# Tuning a nanobody against a Halomonas DUF1799 protein

The target, a DUF1799 domain-containing protein from Halomonas: MWPEHWQALNVFLACRTQWRVIAGMGGVQYQGLDYTALESIMRMKGVDDTSAVLEQVQHMETGALEGLNAR

The starting binder, a 118-residue nanobody: EVQLVESGGGLVQPGGSLRLSCTASGMEDSNYFMGWYRQAPGNQRELAATILSPSFPYYADSVKGRFTISRDKNTVYLQMNSLKPEDTAVYYCHLIDLIPRSPDDEYWGQGTQVTVSS

Predicted starting complex, target first:
């Protein structure tokens, strides 16, 4: 059985093809995850406490955006 | 081509410490989780610790407070303190990309034996 924070990591990683982006001359700027896809993934993985898992995924999203959009 | 080179490991007494390291080569940036899974004989491979950046480390409950993961660009370190016999396992360096750069976006090291025995 996965601890709750590992469930959020699994969900987040399952979403790594679901980034919303804006493409321009300077490259790609990441805007965040597609939350419709995120909801679908949580449902398919059987997440019970979607509010708690979503909060943890959003913290991971924040950290990822900082690295992905650096410079 | 992405390659993971692991080092560290060995035999220690209960209560002892070890430090594992893993370096990823072939990556263009540092936008990936990197860390360790471990596998004891007869068990499934389980995540021990992983890290995206210094502000975003993640640990299994069984190692929390005893293991510390840290990262310097493409090299990660796992400081393992207060080791117990239950920590005996092969530790596999693991990398998973935040952005799919190729059909394969998940990579594994060769494994490093950690044995905790008196």
């Amino acid at each position: 059985m996965w601890p709750e924070h590992w469930q959020a990591l699994n969900v987040f990683l399952a979403c790594r093809t679901q980034w919303r982006v804006i493409a321009g001359m300077g490259g790609v700027q990441y805007q965040g995850l597609d939350y419709t896809a995120l909801e679908s993934i949580m449902r398919m993985k059987g997440v019970d406490d979607t509010s708690a898992v979503l909060e943890q995924v959003q913290h991971m999203e924040t950290g990822a955006l900082e690295g992905l959009n650096a410079r | 081509e992405v390659q993971l080179v692991e080092s560290g490991g060995g035999l220690v007494q209960p209560g002892g410490s070890l430090r594992l390291s893993c370096t990823a080569s072939g990556m263009e940036d540092s936008n990936y989780f990197m860390g360790w899974y471990r596998q004891a004989p007869g068990n499934q491979r389980e995540l021990a610790a992983t890290i995206l950046s210094p502000s975003f480390p993640y640990y299994a409950d069984s190692v929390k407070g005893r293991f510390t993961i840290s990262r310097d660009k493409n090299t990660v370190y796992l400081q393992m303190n207060s080791l117990k016999p239950e920590d005996t396992a092969v530790y596999y360096c693991h990398l998973i990309d935040l952005i799919p750069r190729s059909p394969d976006d998940e990579y594994w090291g060769q494994g490093t034996q950690v044995t905790v025995s008196s």

The site is largely helical. Target residues W6, L9, F12 and L13 form a nonpolar stretch, joined by M60, G63, A64 and L68 from later in the chain. Nearby are the target's loop residues R16 and T17 and strand residues W19 and Y30. The nanobody meets this surface with all three CDR loops and part of its framework.

Every structure and outcome here is a prediction, not a measurement. Numbering runs sequentially along each chain, without an antibody scheme. Each trial modifies the current lead, the best design up to that point.

## Trial 1: L98F

Q: In the binder's CDR3, L98 rests against target F12 and A64. Is the L98F variant predicted to bind more weakly or more strongly than the starting design?

A: Probably neither; the predictions are roughly equal. The ring keeps both contacts and reaches target L68, but binder I96 loses touch with target R16. Gain and loss may cancel. The starting design remains the current lead.

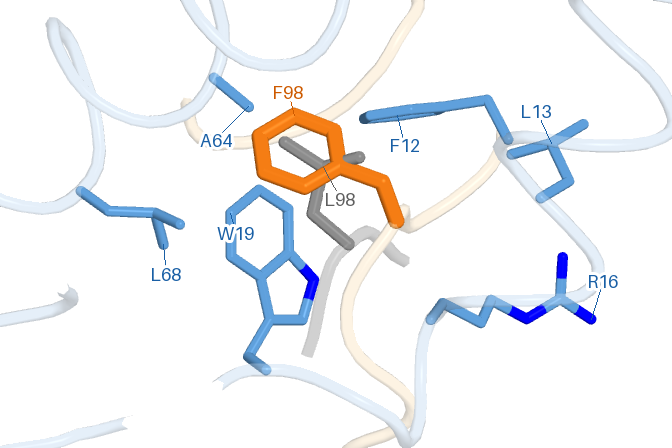
L98F beside target F12, R16, A64 and L68, with the old side chain gray, the new one orange and target residues blue. These views use one predicted model apiece and draw its polar contacts as dashes; the text follows the consensus of the predictions, so the two can differ.

## Trial 2: I99M

Q: Next along CDR3, I99 leans on target Y30 and L68. After I99M, how well is the nanobody predicted to bind?

A: Probably less well, and the model finds no dependable pose. Methionine is also nonpolar, but its long, flexible chain may fit less neatly than branched isoleucine. I99 stays.

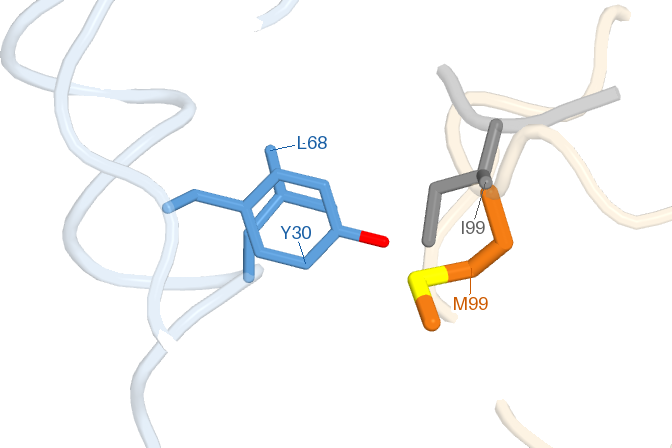
I99M with target Y30 and L68.

## Trial 3: D105W

Q: D105, late in CDR3, forms a salt bridge with target R16. Does predicted binding survive D105W intact?

A: No, it is predicted to weaken, and the binder's placement becomes uncertain. Tryptophan is bulky and uncharged, so losing the charge pair is a plausible cause. D105 stays.

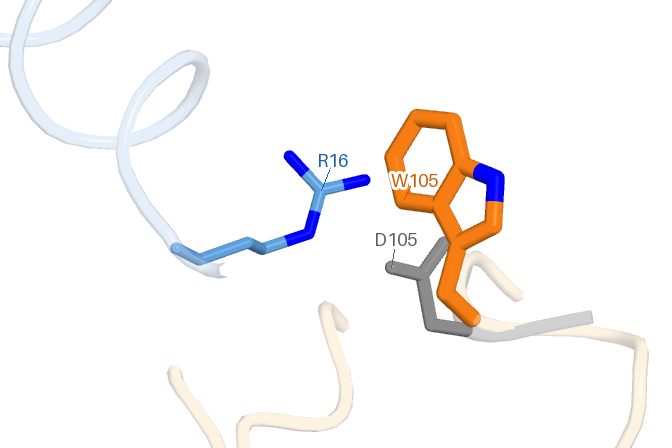
D105W near target R16, with the variant laid onto the earlier design's pose.

## Trial 4: L98I

Q: Binder L98 contacts target F12 and A64. Would you expect L98I to loosen the nanobody's hold?

A: No, the predicted hold tightens. I98 keeps both partners, adds target L68 and makes a backbone hydrogen bond to target W19. Binder N31 also gains a hydrogen bond to the backbone of target G67.

Phenylalanine reached L68 too, so that contact alone is an unlikely explanation. Isoleucine branches at the beta carbon, next to the backbone, and may favor a loop shape suited to the W19 bond. This variant becomes the current lead.

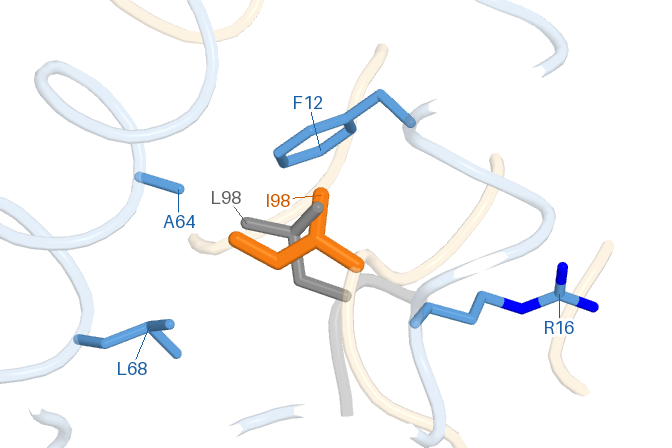
L98I among target F12, R16, A64 and L68.

## Trial 5: L52V

Q: In CDR2, L52 lies against target A64. Is L52V a neutral change for modelled binding?

A: No, it is predicted to be detrimental. The shorter valine touches target G63 instead. Binder D97 gains a backbone hydrogen bond to target R16, but binder N31 loses target G67 and binder I98 loses target F12. Leucine's shape may help seat the neighboring loops, and it stays.

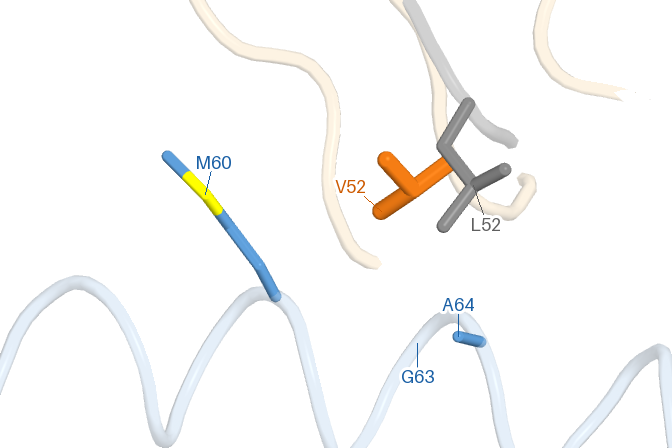
L52V beside target M60, G63 and A64.

## Trial 6: I99P

Q: In the current lead, I99 nestles against target W19, Y30 and L68. Does I99P strengthen or weaken the modelled complex?

A: It weakens the predicted complex greatly, leaving no reliable pose. Proline shortens the side chain's reach and constrains the backbone, perhaps disturbing the bond that neighboring I98 makes. The substitution is dropped.

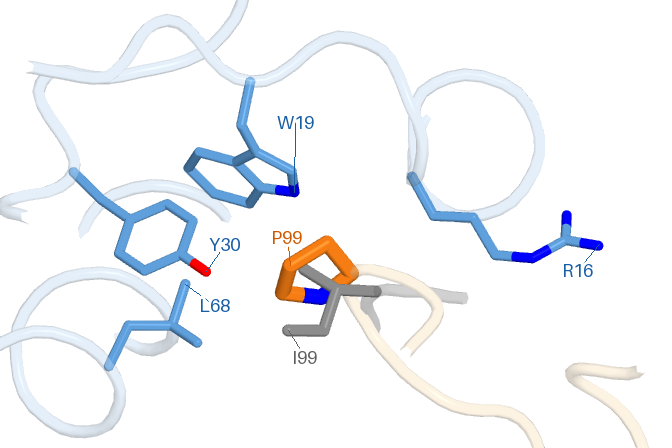
I99P with target R16, W19, Y30 and L68.

## Trial 7: I99Y, P100A and D105N

Q: In CDR3, I99 touches target W19, Y30 and L68, P100 touches target R16 and T17, and D105 pairs with that arginine. Would combining I99Y, P100A and D105N make predicted binding weaker or stronger?

A: Much weaker, most likely, with no trustworthy pose. The substitutions add bulk, loosen the backbone and remove a charge all at once, so none can be singled out. All are discarded.

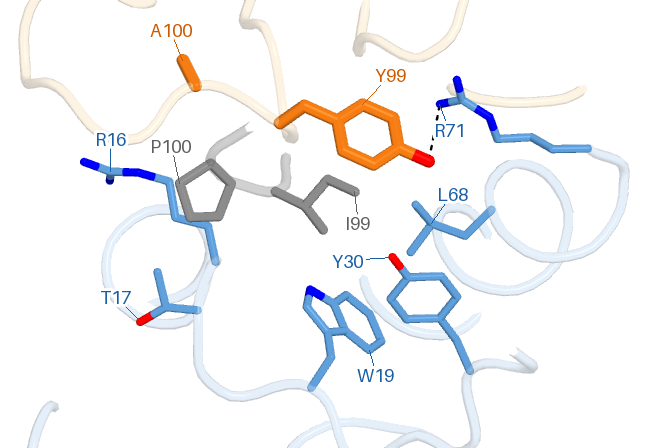
I99Y and P100A near target R16, T17, W19, Y30 and L68.

## Trial 8: I99T

Q: Binder I99 meets target W19, Y30 and L68. After I99T, how well is the nanobody expected to bind?

A: Probably less well. Threonine retains only target L68, which binder I98 stops touching. It shares isoleucine's beta branch but is smaller and carries a hydroxyl, which probably suits this nonpolar patch poorly. The current lead stands.

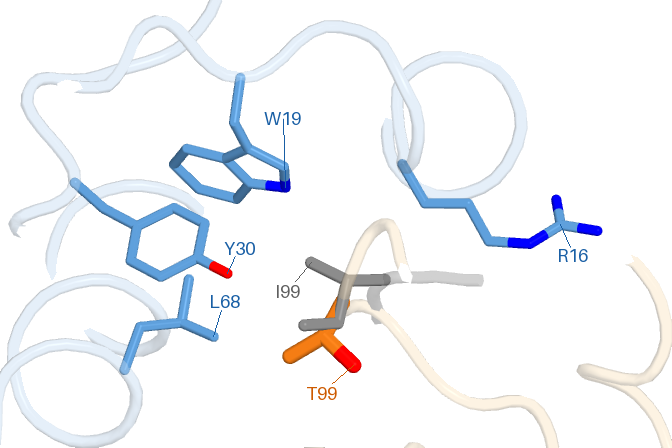
I99T with target R16, W19, Y30 and L68.

## Trial 9: I96E

Q: Early in CDR3, I96 sits against target L13 and R16. Does modelled binding survive I96E intact?

A: Yes, it is predicted to be about the same. Glutamate still touches target L13 and forms a salt bridge with R16, an arginine that binder D97 and D105 also engage more closely. However, binder N31 loses target G67 and binder I99 loses target W19. The new charge pair may just offset those losses. I96 is kept.

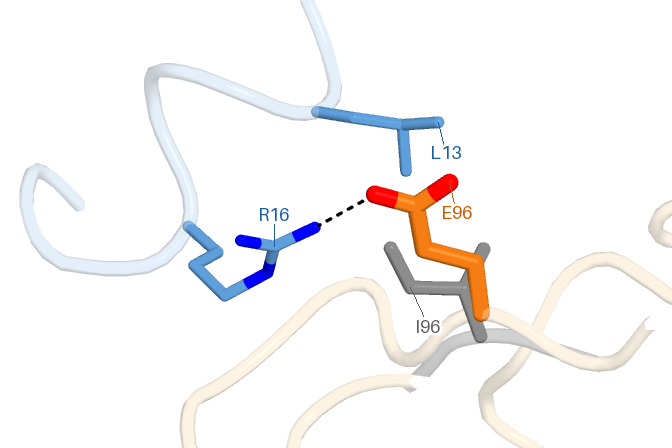
I96E beside target L13 and R16.

## Trial 10: L52I

Q: L52 in CDR2 contacts target A64. Would you expect L52I to loosen the binder's hold?

A: Yes, the predicted hold loosens, and no clear pose emerges. Isoleucine matches leucine in size, so shape is the likelier issue. Like valine, it branches at the beta carbon, which may be awkward here. L52 stays.

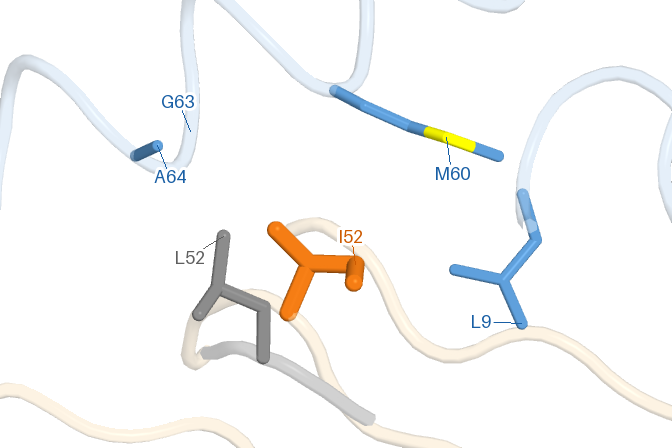
L52I near target L9, M60, G63 and A64.

## Trial 11: Y58V, D97T and D105T

Q: Y58 in CDR2 rests on target M60. In CDR3, D97 grazes target L13 and R16, while D105 forms its salt bridge. Is combining Y58V, D97T and D105T neutral for computed binding?

A: No, the set is predicted to be detrimental. V58 has no stable contact, T97 only brushes target R16, and T105 offers that arginine a hydrogen bond in place of the salt bridge. Binder N31 also loses its bond to target G67. Lost packing and lost charge could both contribute. None of the three is kept.

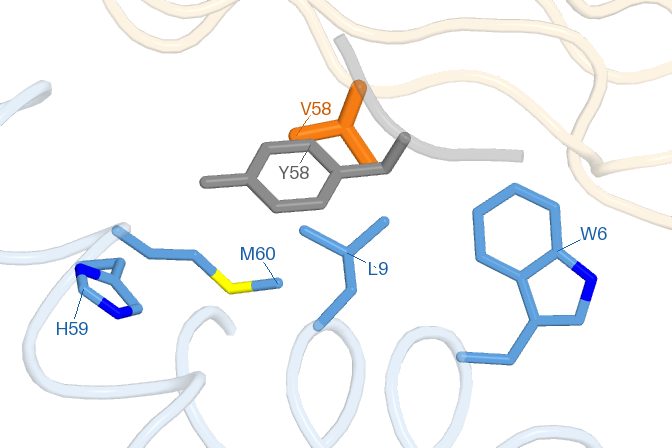
Y58V with target W6, L9, H59 and M60.

## Trial 12: F33Q

Q: F33 in CDR1 presses against target L9, F12 and L13. Does F33Q strengthen or weaken the predicted complex?

A: It weakens it in the model, which cannot place the binder confidently. A polar amide is probably a poor replacement for an aromatic ring among these greasy side chains. F33 stays.

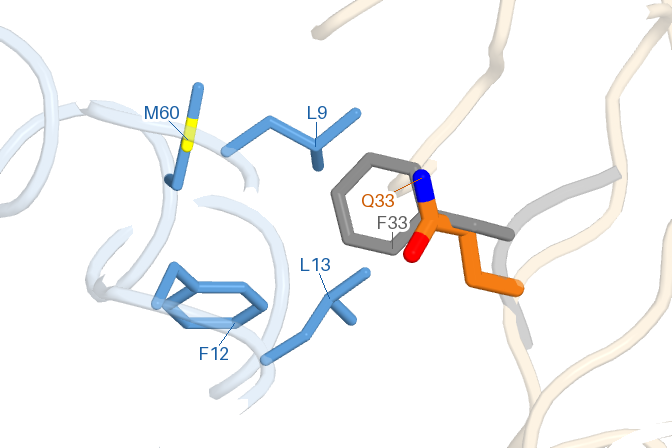
F33Q facing target L9, F12, L13 and M60.

## Trial 13: Y58L

Q: Binder Y58 lies against target M60. Is the Y58L variant predicted to bind more weakly or more strongly than the current lead?

A: More weakly, most likely. The predicted pose shifts, and L58 touches target H5 instead. Binder F33 trades target L9 for M60 and A64, binder Y37 meets target W6, and binder N31 leaves target G67. The tyrosine ring may help hold the original orientation, and it is retained.

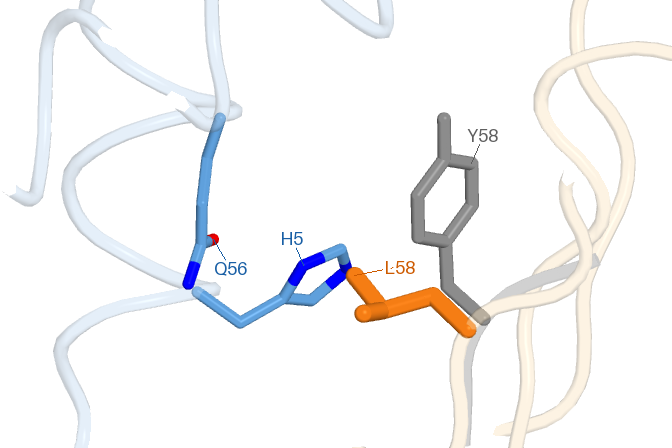
Y58L near target H5 and Q56, with the old binder laid onto the new pose.

## Trial 14: I96M

Q: I96 in CDR3 touches both L13 and R16 of the target. After I96M, how well is the nanobody predicted to bind?

A: Probably less well. Methionine keeps target L13 but misses R16, and binder I99 loses target W19. Glutamate also cost that W19 contact, but methionine has no salt bridge to offer in return, which may explain the difference. I96 stays.

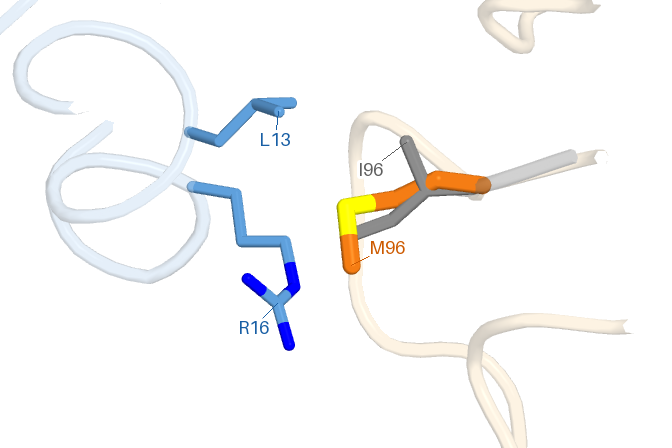
I96M beside target L13 and R16.

## Trial 15: I96L

Q: Binder I96 again starts in contact with target L13 and R16. Does computed binding survive I96L intact?

A: No, it is predicted to weaken sharply, with no convincing pose. Leucine has neither isoleucine's shape nor glutamate's charge, though the contacts cannot explain so large a drop. The current lead stands.

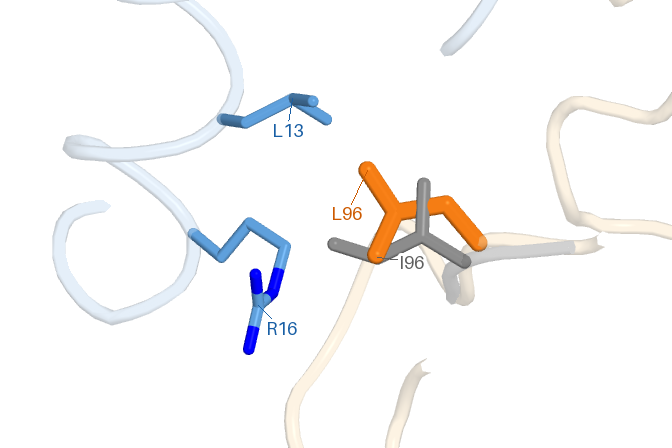
I96L beside target L13 and R16.

## Trial 16: Y59L, D97P and P100R

Q: Y59 in CDR2 brushes target H5. In CDR3, D97 grazes target L13 and R16, and P100 rests on target R16 and T17. Would you expect Y59L, D97P and P100R together to loosen the hold?

A: No, the predicted hold tightens. L59 only skims target W6, but P97 makes a backbone hydrogen bond to target R16. R100 keeps both of proline's contacts and adds a backbone-to-backbone bond with R16. Elsewhere, binder F56 gains target M60 and binder R101 hydrogen-bonds to target Y30.

Moving the proline may help CDR3 lie along the target loop, although no substitution can be credited alone. All three enter the current lead.

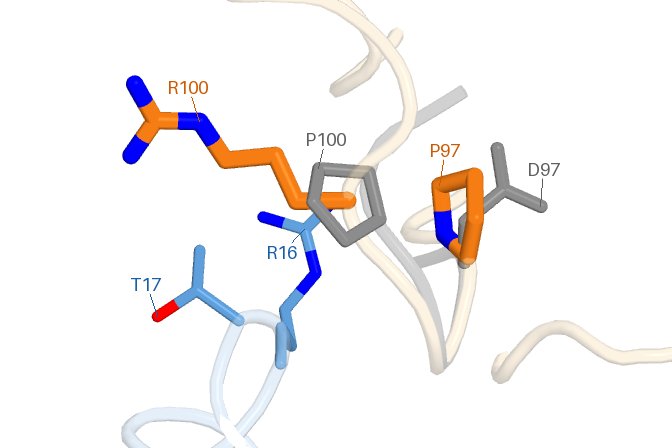
P100R and D97P alongside target R16 and T17.

## Trial 17: I99V

Q: Binder I99 still contacts target W19, Y30 and L68. Is I99V a neutral change for modelled binding?

A: No, it is predicted to be beneficial. Valine keeps all three partners, while binder Y58 loses a contact with target W6, so the contacts do not explain the gain. Valine is both nonpolar and beta-branched, unlike any earlier replacement here, and may sit more comfortably in the altered loop. This variant becomes the current lead.

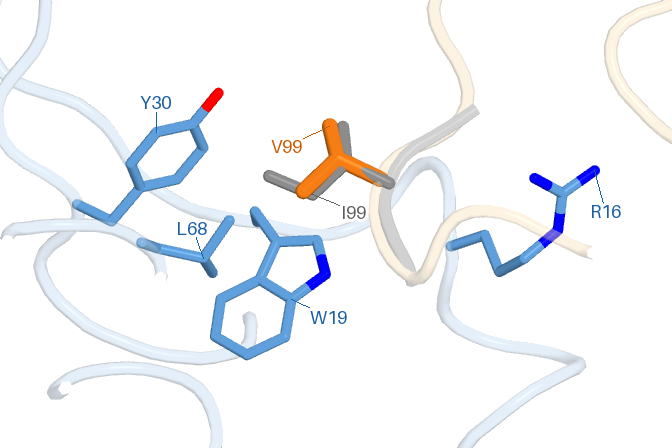
I99V with target R16, W19, Y30 and L68.

## Trial 18: F33E, Y58F and L59R

Q: Binder F33 covers target L9, F12 and L13, binder Y58 touches target L9 and M60, and binder L59 skims target M1 and W6. Do F33E, Y58F and L59R together strengthen or weaken the modelled complex?

A: They weaken the predicted complex. E33 loses target F12, F58 adds target H5, and R59 finds no lasting partner. Binder L52 gains target F12 and M60, while binder F56 loses target G63. A charge on the nonpolar patch is a reasonable suspect given F33Q, but this trial does not isolate it. The set is dropped.

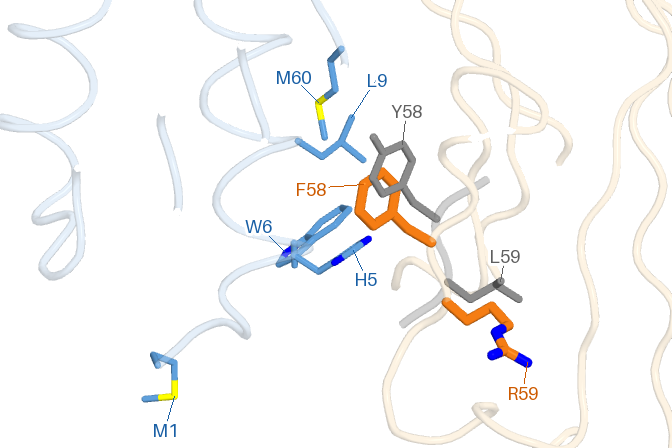
Y58F and L59R near target M1, H5, W6, L9 and M60.

## Trial 19: D105P

Q: D105 in CDR3 retains its salt bridge with target R16. Is the D105P variant predicted to bind more weakly or more strongly than the current lead?

A: More weakly, most likely. In the model, proline makes a backbone hydrogen bond to target R16, which apparently cannot replace the charge pair. D105 stays.

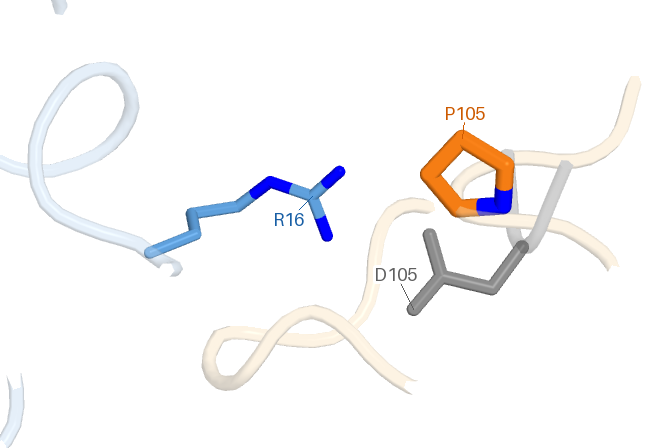
D105P beside target R16.

## The resulting design

The best design comes from trial 17 and carries Y59L, D97P, L98I, I99V and P100R. It is predicted to bind far better than the starting nanobody, with moderate confidence in the modelled interface.

Its sequence: EVQLVESGGGLVQPGGSLRLSCTASGMEDSNYFMGWYRQAPGNQRELAATILSPSFPYLADSVKGRFTISRDKNTVYLQMNSLKPEDTAVYYCHLIPIVRRSPDDEYWGQGTQVTVSS

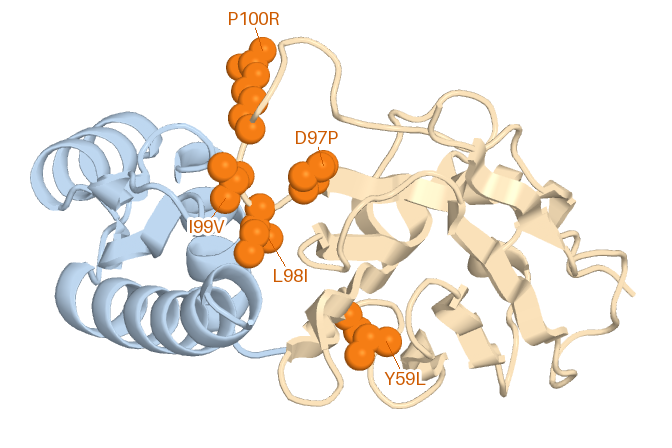
The whole final complex, with the target pale blue, the binder pale orange and side chains that differ from the start as orange spheres.

## What this target wants

The predictions favor aromatic cover for the target's helices: binder F33 over target L9, F12 and L13, and binder F56 and Y58 around target M60. Binder L52 is preferred to either beta-branched alternative, although it is not among the final design's main contacts.

In CDR3, they favor compact, nonpolar, beta-branched side chains. Binder I96 meets target L13 and R16, binder I98 meets target F12, A64 and L68, and binder V99 meets target W19, Y30 and L68. Glutamate is a roughly equal option at binder position 96.

Around target R16, they favor an acidic partner at binder position 105 and backbone hydrogen bonds from the loop. Binder P97 and R100 supply those bonds, even though R100 brings a like charge close, but their benefit is shown only together with binder L59.

The predictions argue against polar residues at binder position 33, smaller aliphatic ones at 58, leucine or methionine at 96, methionine, threonine or proline at 99, and removing the charge at 105. Even swaps between leucine and isoleucine can shift predicted binding in either direction, so check where a side chain branches as well as how greasy it is.